User: The target is a DUF1508 domain-containing protein from the Rhizobium/Agrobacterium group, possibly just one domain of it.

Target sequence: MTEAPDHLIKKGSYFYRPNKQGYTSFKFDAGRYTKADAEAEASVEPWHMKAIHQDDVPEDTSPDRHFAGLQAKIDKAGRAIKYLLDRSQRDDKLYYHVGFGTESFRLLTDAHAALTGEDVKTIEARYSR

Starting antibody Fv: VH: EVQLVESGGGLVQPGGSLRLSCEASEITSSSGAMNWVRQAPGKGLEWVSIIRPGNIISYADSVKGRFTISRDNSKNTMYLQMNSLRAEDTAVYYCARYDKTGKRLFWGQGTLVTVSS VL: QSVLTQPPSVSAAPGQKVTISCSGSSSDIDGLIVSWYQQLPGTAPKLLIYDIIKRLSGIPDRFSGSKSGTSATLGITGLQTGDEADYYCGTWEPSPSEKVFGGGTKLTVL

Folding the sequences together gives this model.
């Protein structure tokens, strides 16, 4: 019989997302795996990883938890852009490509402003050498 | 308590082969993975390979295609077949396995592999 | 490939406190769930801390783990000369499937 993908993989307080592409606190966002695949993955660090049948995991019940999950994704994207902009101040080759005055800089600062709610001119001033 | 003994290390020329063994003194976790981890002299730890329940295997990129992990449950032993050895494979090789509870990770004392002309 | 970065060395006097940081090469804070290993001179490593903060049974409570921002931290209080060792952080990366260790931190107790 083909094993159905009806298990979640827990690691500490989080679940694996689909295709092992990151983590989530929410059952809704969690990936489904066959029992065999989930158990094999959990075997790597069995002190905090577990294979759990989806029916043994409580449903997500709070809109605030859903919004917290979305906010975490937004914060992660914002931190990634900030990391790139910060690094450009220390790396002349990177600064040539994404530093102040480039089209890429304008796009990255616009995206960062959208993700953080900061004024774009405040962000631009932070990264002008 | 579980004791792990690695064996099969030694001096070998580049391009040669060795087979490492890791024997456990008693039955270990059936739900815990078994690992090989190496440490070049004066260097840090480097993961090499893992074998999981259902014989689901992964290798570090640096050894993929050259090393093969396996096990023999009747002998309570894990193996690492190392082919096409290179100077950079010189290291102490540790096996690491879980006790039957799956909470305590045990390491062997290591076996030295030296790849030198 | 993911990289875990540790300071190459730390030192402090007996009885003092020291911290050892472990950070990923990316800003993926959600995936930085590490374990800490101690390797005494001439011995195999041993697991101290798992799941960031959880001590294995028999590990003194002066060893602790925590997480701050994008870093995990091992703390050791009441330093003893017997704590001189190499300390590694490590994590399993699910994609690609591989175990990653930090470069290690040599603790010297002066």
């Amino acid at each position: 019989m083909t094993e159905a993908p009806d298990h979640l993989i827990k690691k500490g307080s989080y679940f694996y997302r689909p295709n092992k592409q990151g983590y989530t606190s929410f059952k809704f966002d969690a990936g489904r795996y066959t029992k065999a695949d989930a158990e094999a993955e959990a075997s790597v660090e069995p002190w905090h990883m577990k294979a759990i049948h989806q029916d043994d995991v409580p449903e997500d019940t709070s809109p605030d938890r859903h919004f917290a999950g979305l906010q975490a994704k937004i914060d992660k994207a914002g931190r990634a852009i900030k990391y790139l902009l910060d690094r450009s101040q220390r790396d002349d080759k990177l600064y040539y490509h994404v530093g102040f005055g480039t089209e890429s800089f304008r796009l990255l600062t616009d995206a960062h402003a959208a993700l953080t709610g900061e004024d774009v001119k405040t962000i631009e001033a932070r990264y002008s050498r | 308590e579980v004791q792990l003994v690695e064996s099969g290390g030694g001096l070998v020329q580049p391009g040669g082969s060795l087979r490492l063994s890791c024997e456990a003194s008693e039955i270990t976790s059936s739900s815990g993975a078994m690992n090989w981890v190496r440490q070049a002299p004066g260097k840090g730890l480097e993961w090499v390979s893992i074998i999981r329940p259902g014989n689901i295997i992964s290798y570090a990129d640096s050894v993929k295609g050259r090393f093969t992990i396996s096990r023999d449950n009747s002998k309570n032993t894990m193996y690492l077949q190392m082919n096409s050895l290179r100077a950079e494979d010189t290291a102490v090789y540790y096996c690491a396995r879980y006790d039957k509870t799956g909470k305590r990770l045990f390491w062997g004392q290591g076996t030295l592999v030296t790849v030198s002309s | 490939q993911s990289v875990l970065t540790q300071p190459p060395s730390v030192s402090a006097a007996p009885g003092q406190k020291v911290t050892i940081s472990c950070s990923g090469s990316s800003s993926d804070i959600d995936g930085l769930i590490v374990s800490w290993y101690q390797q005494l001179p001439g011995t195999a490593p041993k697991l101290l801390i798992y799941d960031i903060i959880k001590r294995l049974s028999g590990i003194p409570d002066r060893f602790s783990g925590s997480k701050s921002g994008t870093s995990a931290t091992l703390g050791i209080t009441g330093l003893q000369t017997g704590d001189e060792a190499d300390y590694y952080c490590g994590t399993w990366e699910p994609s690609p499937s591989e175990k990653v260790f930090g470069g290690g931190t040599k603790l010297t107790v002066l």

Where is the site?

Expert: It spans a helix (Ala40 to Val44), the following loop (Glu45 to His48), and strand and loop residues including Lys11, Tyr16, Lys20 and Tyr23. All structures and binding effects here are computed, not measured. Numbering is sequential along each chain; binder residues carry VH or VL, and unmarked ones are the target's.

User: What does VH A33Q with VL P94Y do? The alanine shares a backbone hydrogen bond with Ser43; the proline rests on Tyr16 and Lys20.

Expert: The modelled interaction gets much weaker, and no reliable pose emerges. Either larger side chain may crowd the interface.

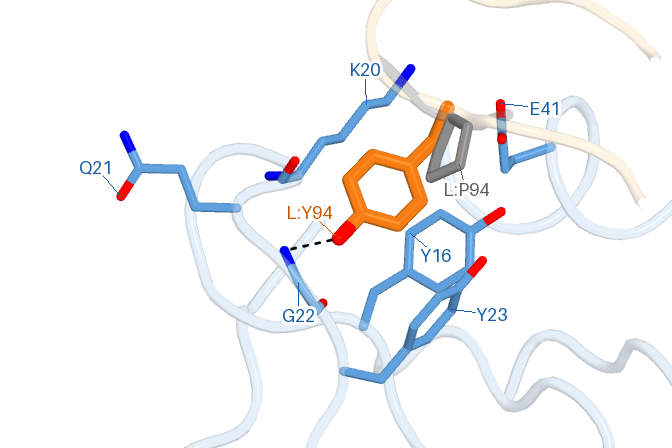
VL P94Y near Tyr16 and Lys20, with the old side chain gray, the new orange and target residues blue. In every panel, a dashed line is a polar contact in that particular model; the text counts only contacts that most of the models share.

User: And VL W92N/S97Y? The tryptophan hydrogen-bonds to Lys11, Glu41 and Glu45 and lies against Val44; the serine grazes Lys20.

Expert: This design is predicted to impair binding, and its placement is uncertain. Asparagine probably cannot replace the tryptophan's broad surface.

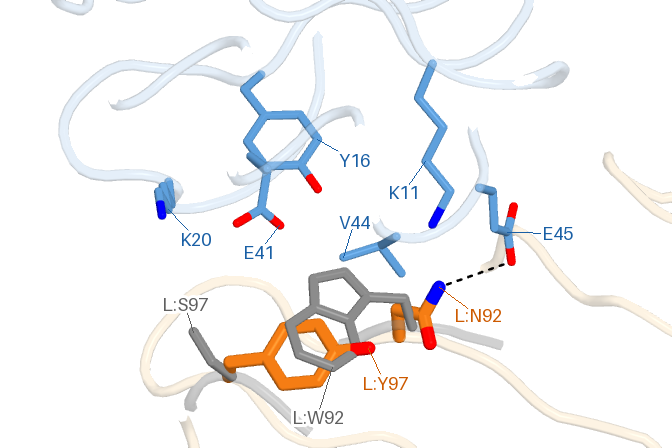
VL W92N/S97Y with Lys11, Lys20, Glu41 and Val44.

User: What about VH G32K/R52F with VL Y50W? The glycine brushes Ser43, the arginine forms a salt bridge with Glu41, and the tyrosine meets Trp47.

Expert: It is far inferior by the score, with no dependable pose. Phenylalanine cannot form that salt bridge, one plausible cause.

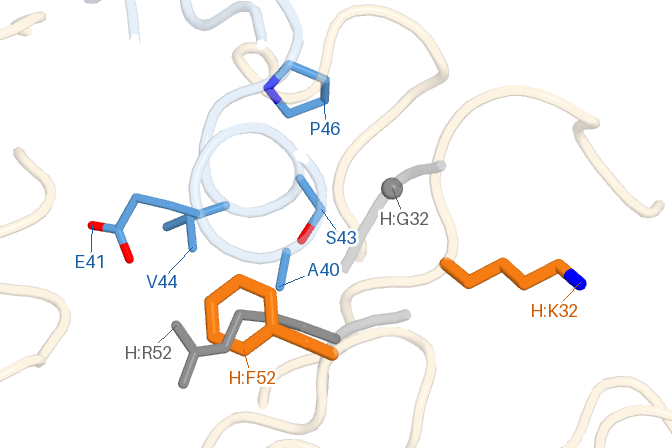
VH G32K/R52F, laid onto the earlier pose, near Glu41 and Ser43.

User: How does VL G31T/T91L fare? The glycine only skims Tyr23, and the threonine skims Lys11 and Glu45.

Expert: The modelled interaction gets stronger, making this the best design so far. VL Thr31 packs against Tyr23, while VL Leu91 hardly reaches Glu45 and VL Trp92 loses its Glu45 contacts. Giving the tyrosine ring a side chain to lean on may explain the gain.

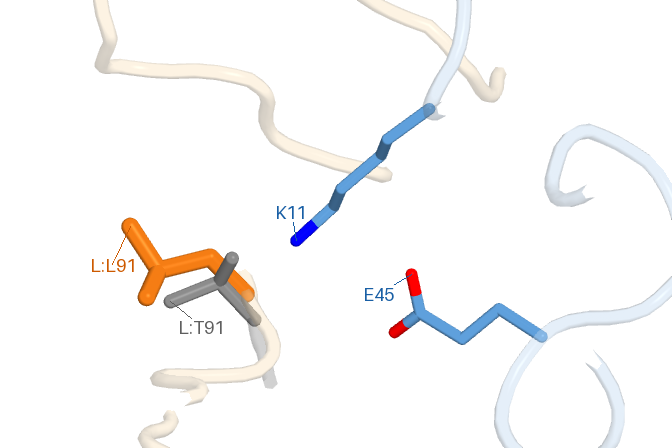
VL T91L beside Lys11 and Glu45.

User: From there, what about VH S31Y/P53A with VL P94T? The serine grazes Ser43, the VH proline sits against it, and the VL proline meets Tyr16 and Lys20.

Expert: These swaps are predicted to impair binding. Yet VH Ala53 hydrogen-bonds through its backbone to Ser43, and VL Thr94 adds Tyr23 packing and a bond to Lys20's backbone. The contacts don't explain the loss; removing prolines may loosen the loops.

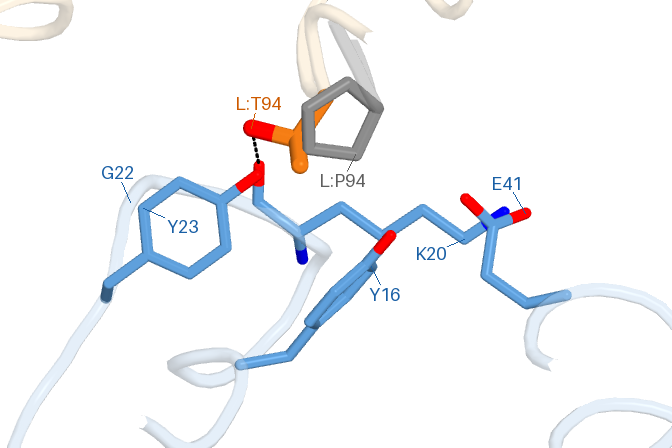
VL P94T among Tyr16, Lys20 and Tyr23.

User: And VH A33N with VL D51Q? The alanine's backbone bonds to Ser43; the aspartate touches Gly12 and His48.

Expert: The modelled interaction weakens sharply. VL Gln51 keeps both neighbours, and VH Asn33 bonds to the backbone of Ser43 and Val44. However, the backbone-to-backbone bond disappears and VH Leu105 leaves Trp47, suggesting a disturbed fit.

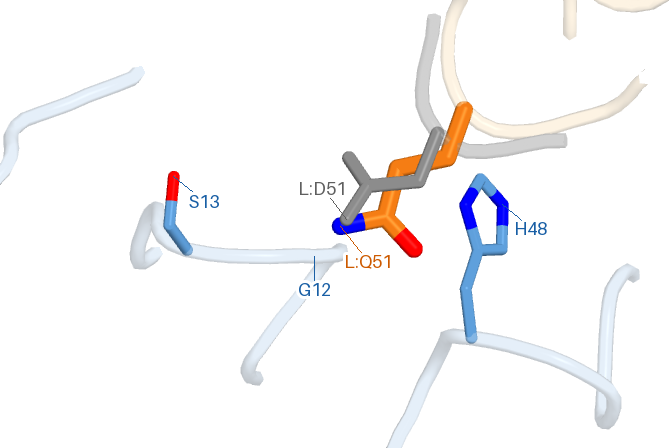
VL D51Q near Gly12 and His48.

User: What happens with VH P53I and VL L91T/K99R? The proline touches Ser43, the leucine skims Glu45, and the lysine forms a salt bridge with Glu45.

Expert: This is superior by the score and becomes the best design so far. VH Ile53 covers Glu39, Ala40 and Ser43, with a backbone bond to Ser43. The restored VL Thr91 brushes Lys11, and VL Arg99 keeps the salt bridge. Wider helix coverage or arginine's forked charged group could help; neither is isolated.

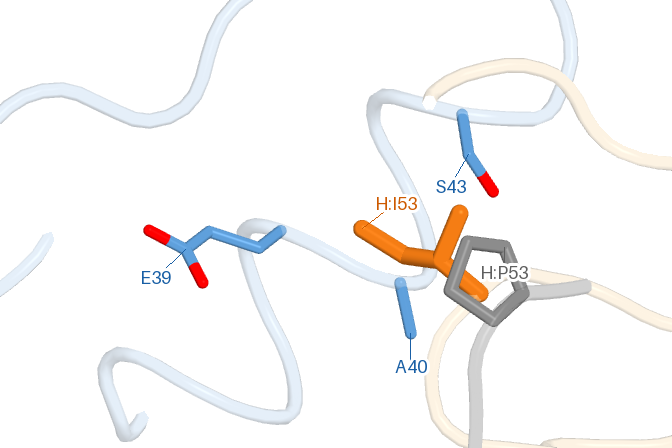
VH P53I against Glu39, Ala40 and Ser43.

User: What of VH G32Q/I53P with VL R99F? The glycine grazes Ser43 and Pro46, the isoleucine covers the helix, and the arginine pairs with Glu45.

Expert: The modelled interaction gets weaker. The pose shifts, VH Gln32 finds no lasting partner, VH Pro53 reaches only Ser43, and VH Ala33 loses its backbone bond. VL Phe99 touches Glu45 but cannot balance its charge, a likely cost.

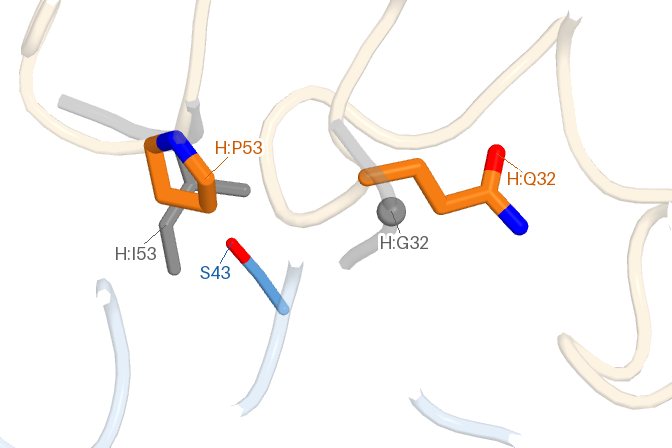
VH G32Q/I53P near Ser43, with the old binder laid onto the new pose.

User: And VH Y98R with VL W92D? The tyrosine bonds to Val44's backbone and contacts Pro46 and Trp47; the tryptophan engages Lys11, Glu41 and Val44.

Expert: The pair is predicted to impair binding severely, leaving no trustworthy pose. Both swaps put charges against nonpolar surfaces, and aspartate may also repel Glu41.

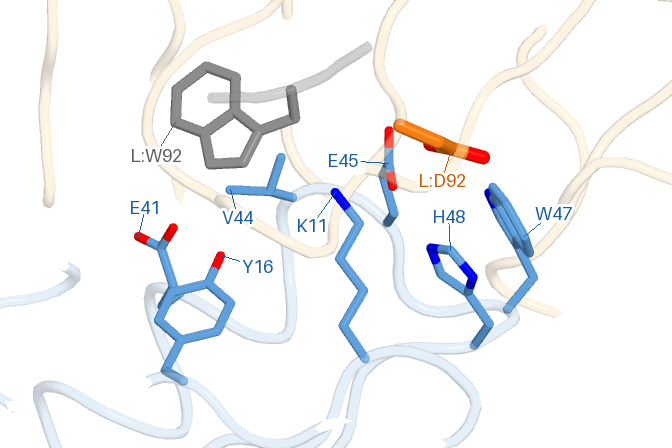
VL W92D, laid onto the earlier pose, near Lys11, Glu41 and Val44.

User: How about VH R52Y/R104L? The first arginine pairs with Glu41 and touches Ala40 and Val44, near the like-charged Lys20; the second has no steady contact.

Expert: It is much inferior by the score and cannot be placed reliably. The Glu41 salt bridge probably outweighs any repulsion from Lys20, though the other swap could contribute.

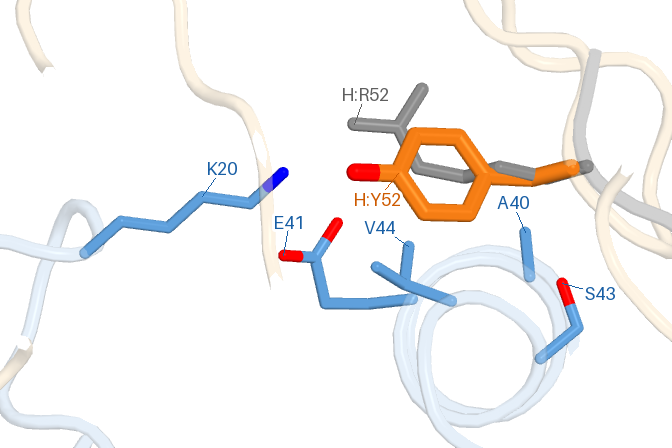
VH R52Y, laid onto the earlier pose, near Lys20 and Glu41.

User: What does VH I53P/Y98V do? The isoleucine spans Glu39, Ala40 and Ser43; the tyrosine bonds to Val44 and lies against Pro46 and Trp47.

Expert: It is predicted to improve binding and is now the best design so far. VH Pro53 keeps only Ser43, and VH Val98 retains Pro46 and Trp47 without the Val44 bond. Meanwhile VH Gly102 gains a backbone-to-backbone bond with Trp47, VH Leu105 packs against Trp47, and VL Asp51 hydrogen-bonds to His48. The smaller valine may let CDR-H3 settle closer.

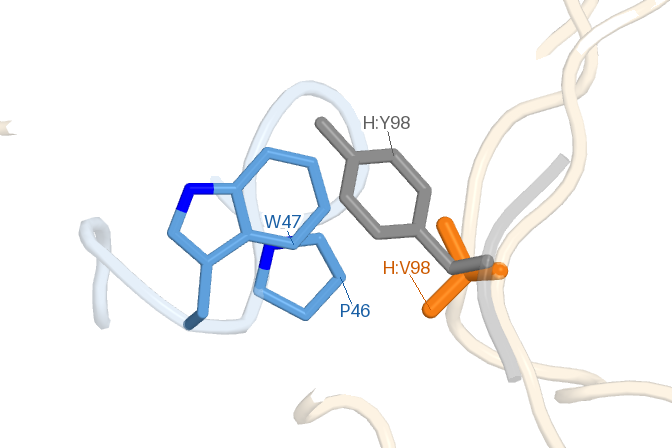
VH Y98V by Pro46 and Trp47, with the old binder laid onto the new pose.

User: And VH A33I/P53S with VL P94A? Both VH residues contact Ser43; the VL proline meets Tyr16, Lys20 and Tyr23.

Expert: The modelled interaction becomes far weaker. VH Ile33 reaches Pro46 but loses the Ser43 backbone bond, VH Ser53 has no steady partner, and VL Ala94 loses Tyr23. Bulk at VH 33 may push the backbones apart.

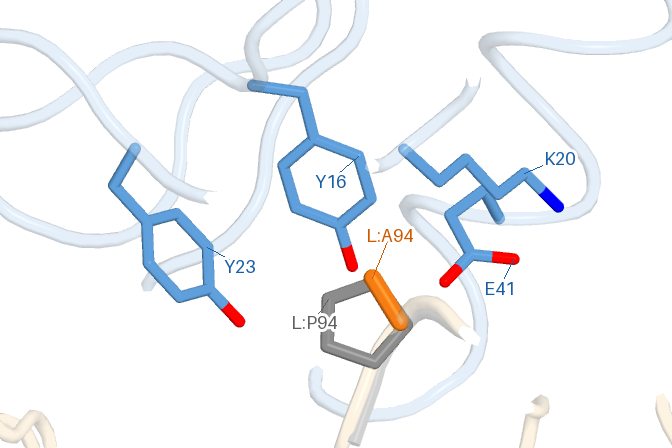
VL P94A near Tyr16, Lys20 and Tyr23.

User: What about VH A33F/P53S with VL S95A? The alanine and proline contact Ser43; the VL serine touches Lys20 and hydrogen-bonds to Gln21.

Expert: That design is inferior by the score. VH Phe33 trades Ser43 for Val44, Pro46 and Trp47, while VH Ser53 bonds to Ser43. VL Ala95 loses both partners and VL Asp51 leaves His48. The added packing apparently cannot repay these losses.

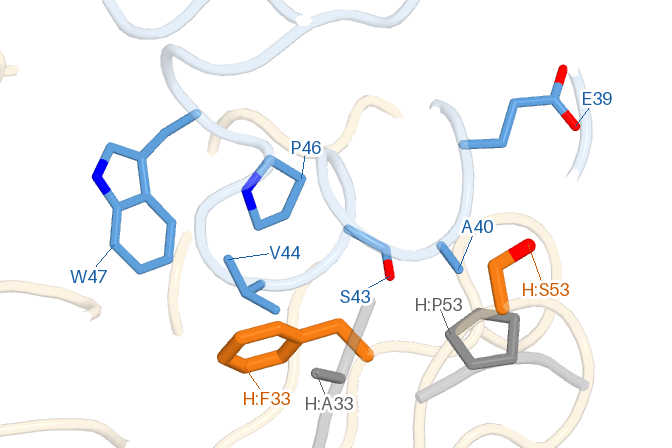
VH A33F/P53S by Ser43, Val44, Pro46 and Trp47.

User: And VL Y50V/S95D? The framework tyrosine lies against Trp47 and His48; the serine meets Lys20 and Gln21.

Expert: They are predicted to impair binding. VL Val50 reaches only Trp47, VL Asp95 keeps only Gln21, and VL Asp51 loses its His48 bond. Valine may be too short to support both target rings.

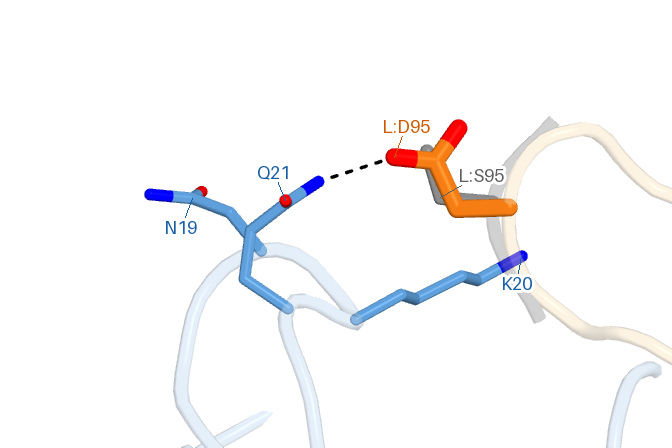
VL S95D beside Lys20 and Gln21.

User: How does VH V98W with VL P94D/R99F do? The valine contacts Pro46 and Trp47, the proline Tyr16, Lys20 and Tyr23, and the arginine Glu45.

Expert: The modelled interaction weakens greatly, with no convincing pose. Crowding, a charge against the tyrosines and a lost salt bridge could each contribute.

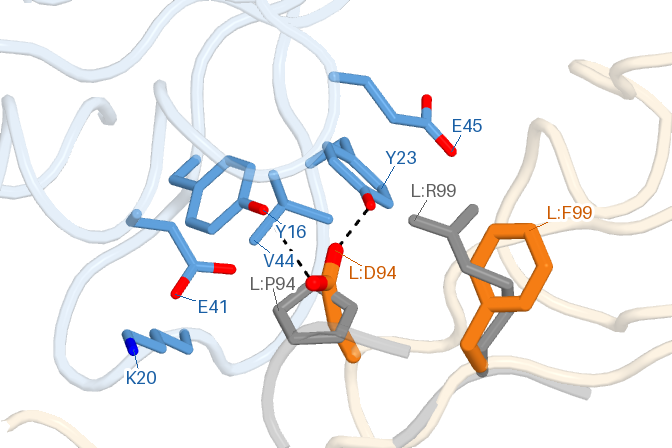
VL P94D/R99F near Tyr16, Tyr23 and Glu45.

User: What about VH I50L with VL S35Y/W92L? The isoleucine touches Val44, the serine grazes Glu45, and the tryptophan engages Lys11, Glu41, Val44 and Met49.

Expert: By the score it is far inferior, and its pose is unresolved. Leucine is greasy but lacks tryptophan's ring and hydrogen-bond donor, which may matter; the added tyrosine might also clash.

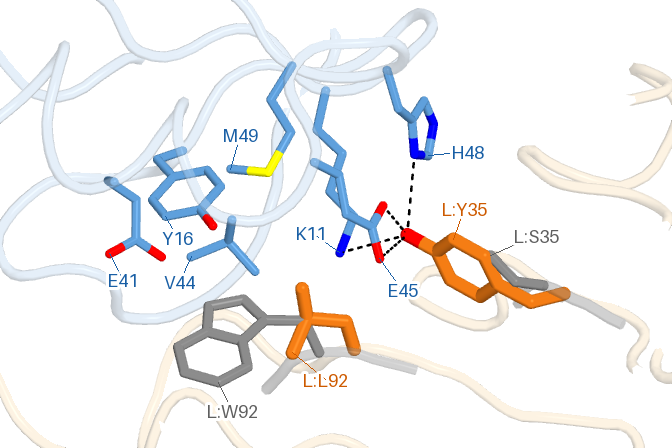
VL S35Y/W92L near Glu41, Val44, Glu45 and Met49.

User: And VH G102F/L105D? The glycine's backbone bonds to Trp47, and the leucine rests on that residue.

Expert: The modelled interaction gets weaker. VH Phe102 loses steady contact, while VH Asp105 still meets Trp47. The loop may need glycine's flexibility, and a carboxylate probably suits that ring less than leucine does.

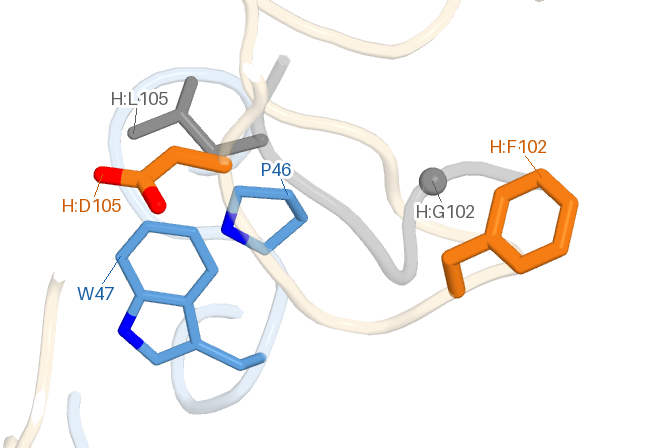
VH G102F/L105D near Pro46 and Trp47.

User: Which design is best overall?

Expert: The one that comes from VH I53P/Y98V. It differs from the start by VH Y98V and VL G31T/K99R, is far superior by the score, and has a confidently predicted interface.

Its sequence: VH: EVQLVESGGGLVQPGGSLRLSCEASEITSSSGAMNWVRQAPGKGLEWVSIIRPGNIISYADSVKGRFTISRDNSKNTMYLQMNSLRAEDTAVYYCARVDKTGKRLFWGQGTLVTVSS VL: QSVLTQPPSVSAAPGQKVTISCSGSSSDIDTLIVSWYQQLPGTAPKLLIYDIIKRLSGIPDRFSGSKSGTSATLGITGLQTGDEADYYCGTWEPSPSERVFGGGTKLTVL

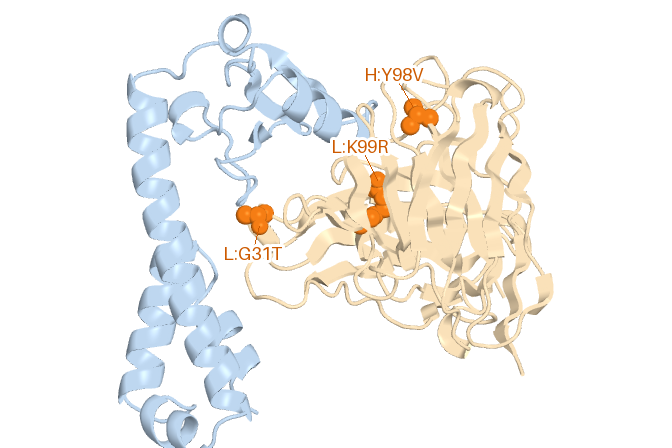
The final complex, target pale blue and binder pale orange, with side chains that differ from the start as orange spheres.

User: So what does this target want?

Expert: The predictions favor nonpolar packing around Pro46 and Trp47: compact VH Val98, VH Leu105 and aromatic VL Tyr50, with VH Gly102 supplying a backbone bond. They favor positive charges at VH 52 and VL 99, facing Glu41 and Glu45, and tryptophan at VL 92, spanning Lys11, Glu41 and Val44. Small VH Ala33 suits Ser43, while VL Pro94 and a modest side chain at VL 31 suit the Tyr16 and Tyr23 patch. Polar VL Asp51 and VL Ser95 serve His48 and Gln21.

They disfavor bulk at VH 33, replacing VL Trp92 or VL Pro94, removing either salt bridge, and putting charges against nonpolar patches. Every design combines swaps, so these single-position preferences remain inferences.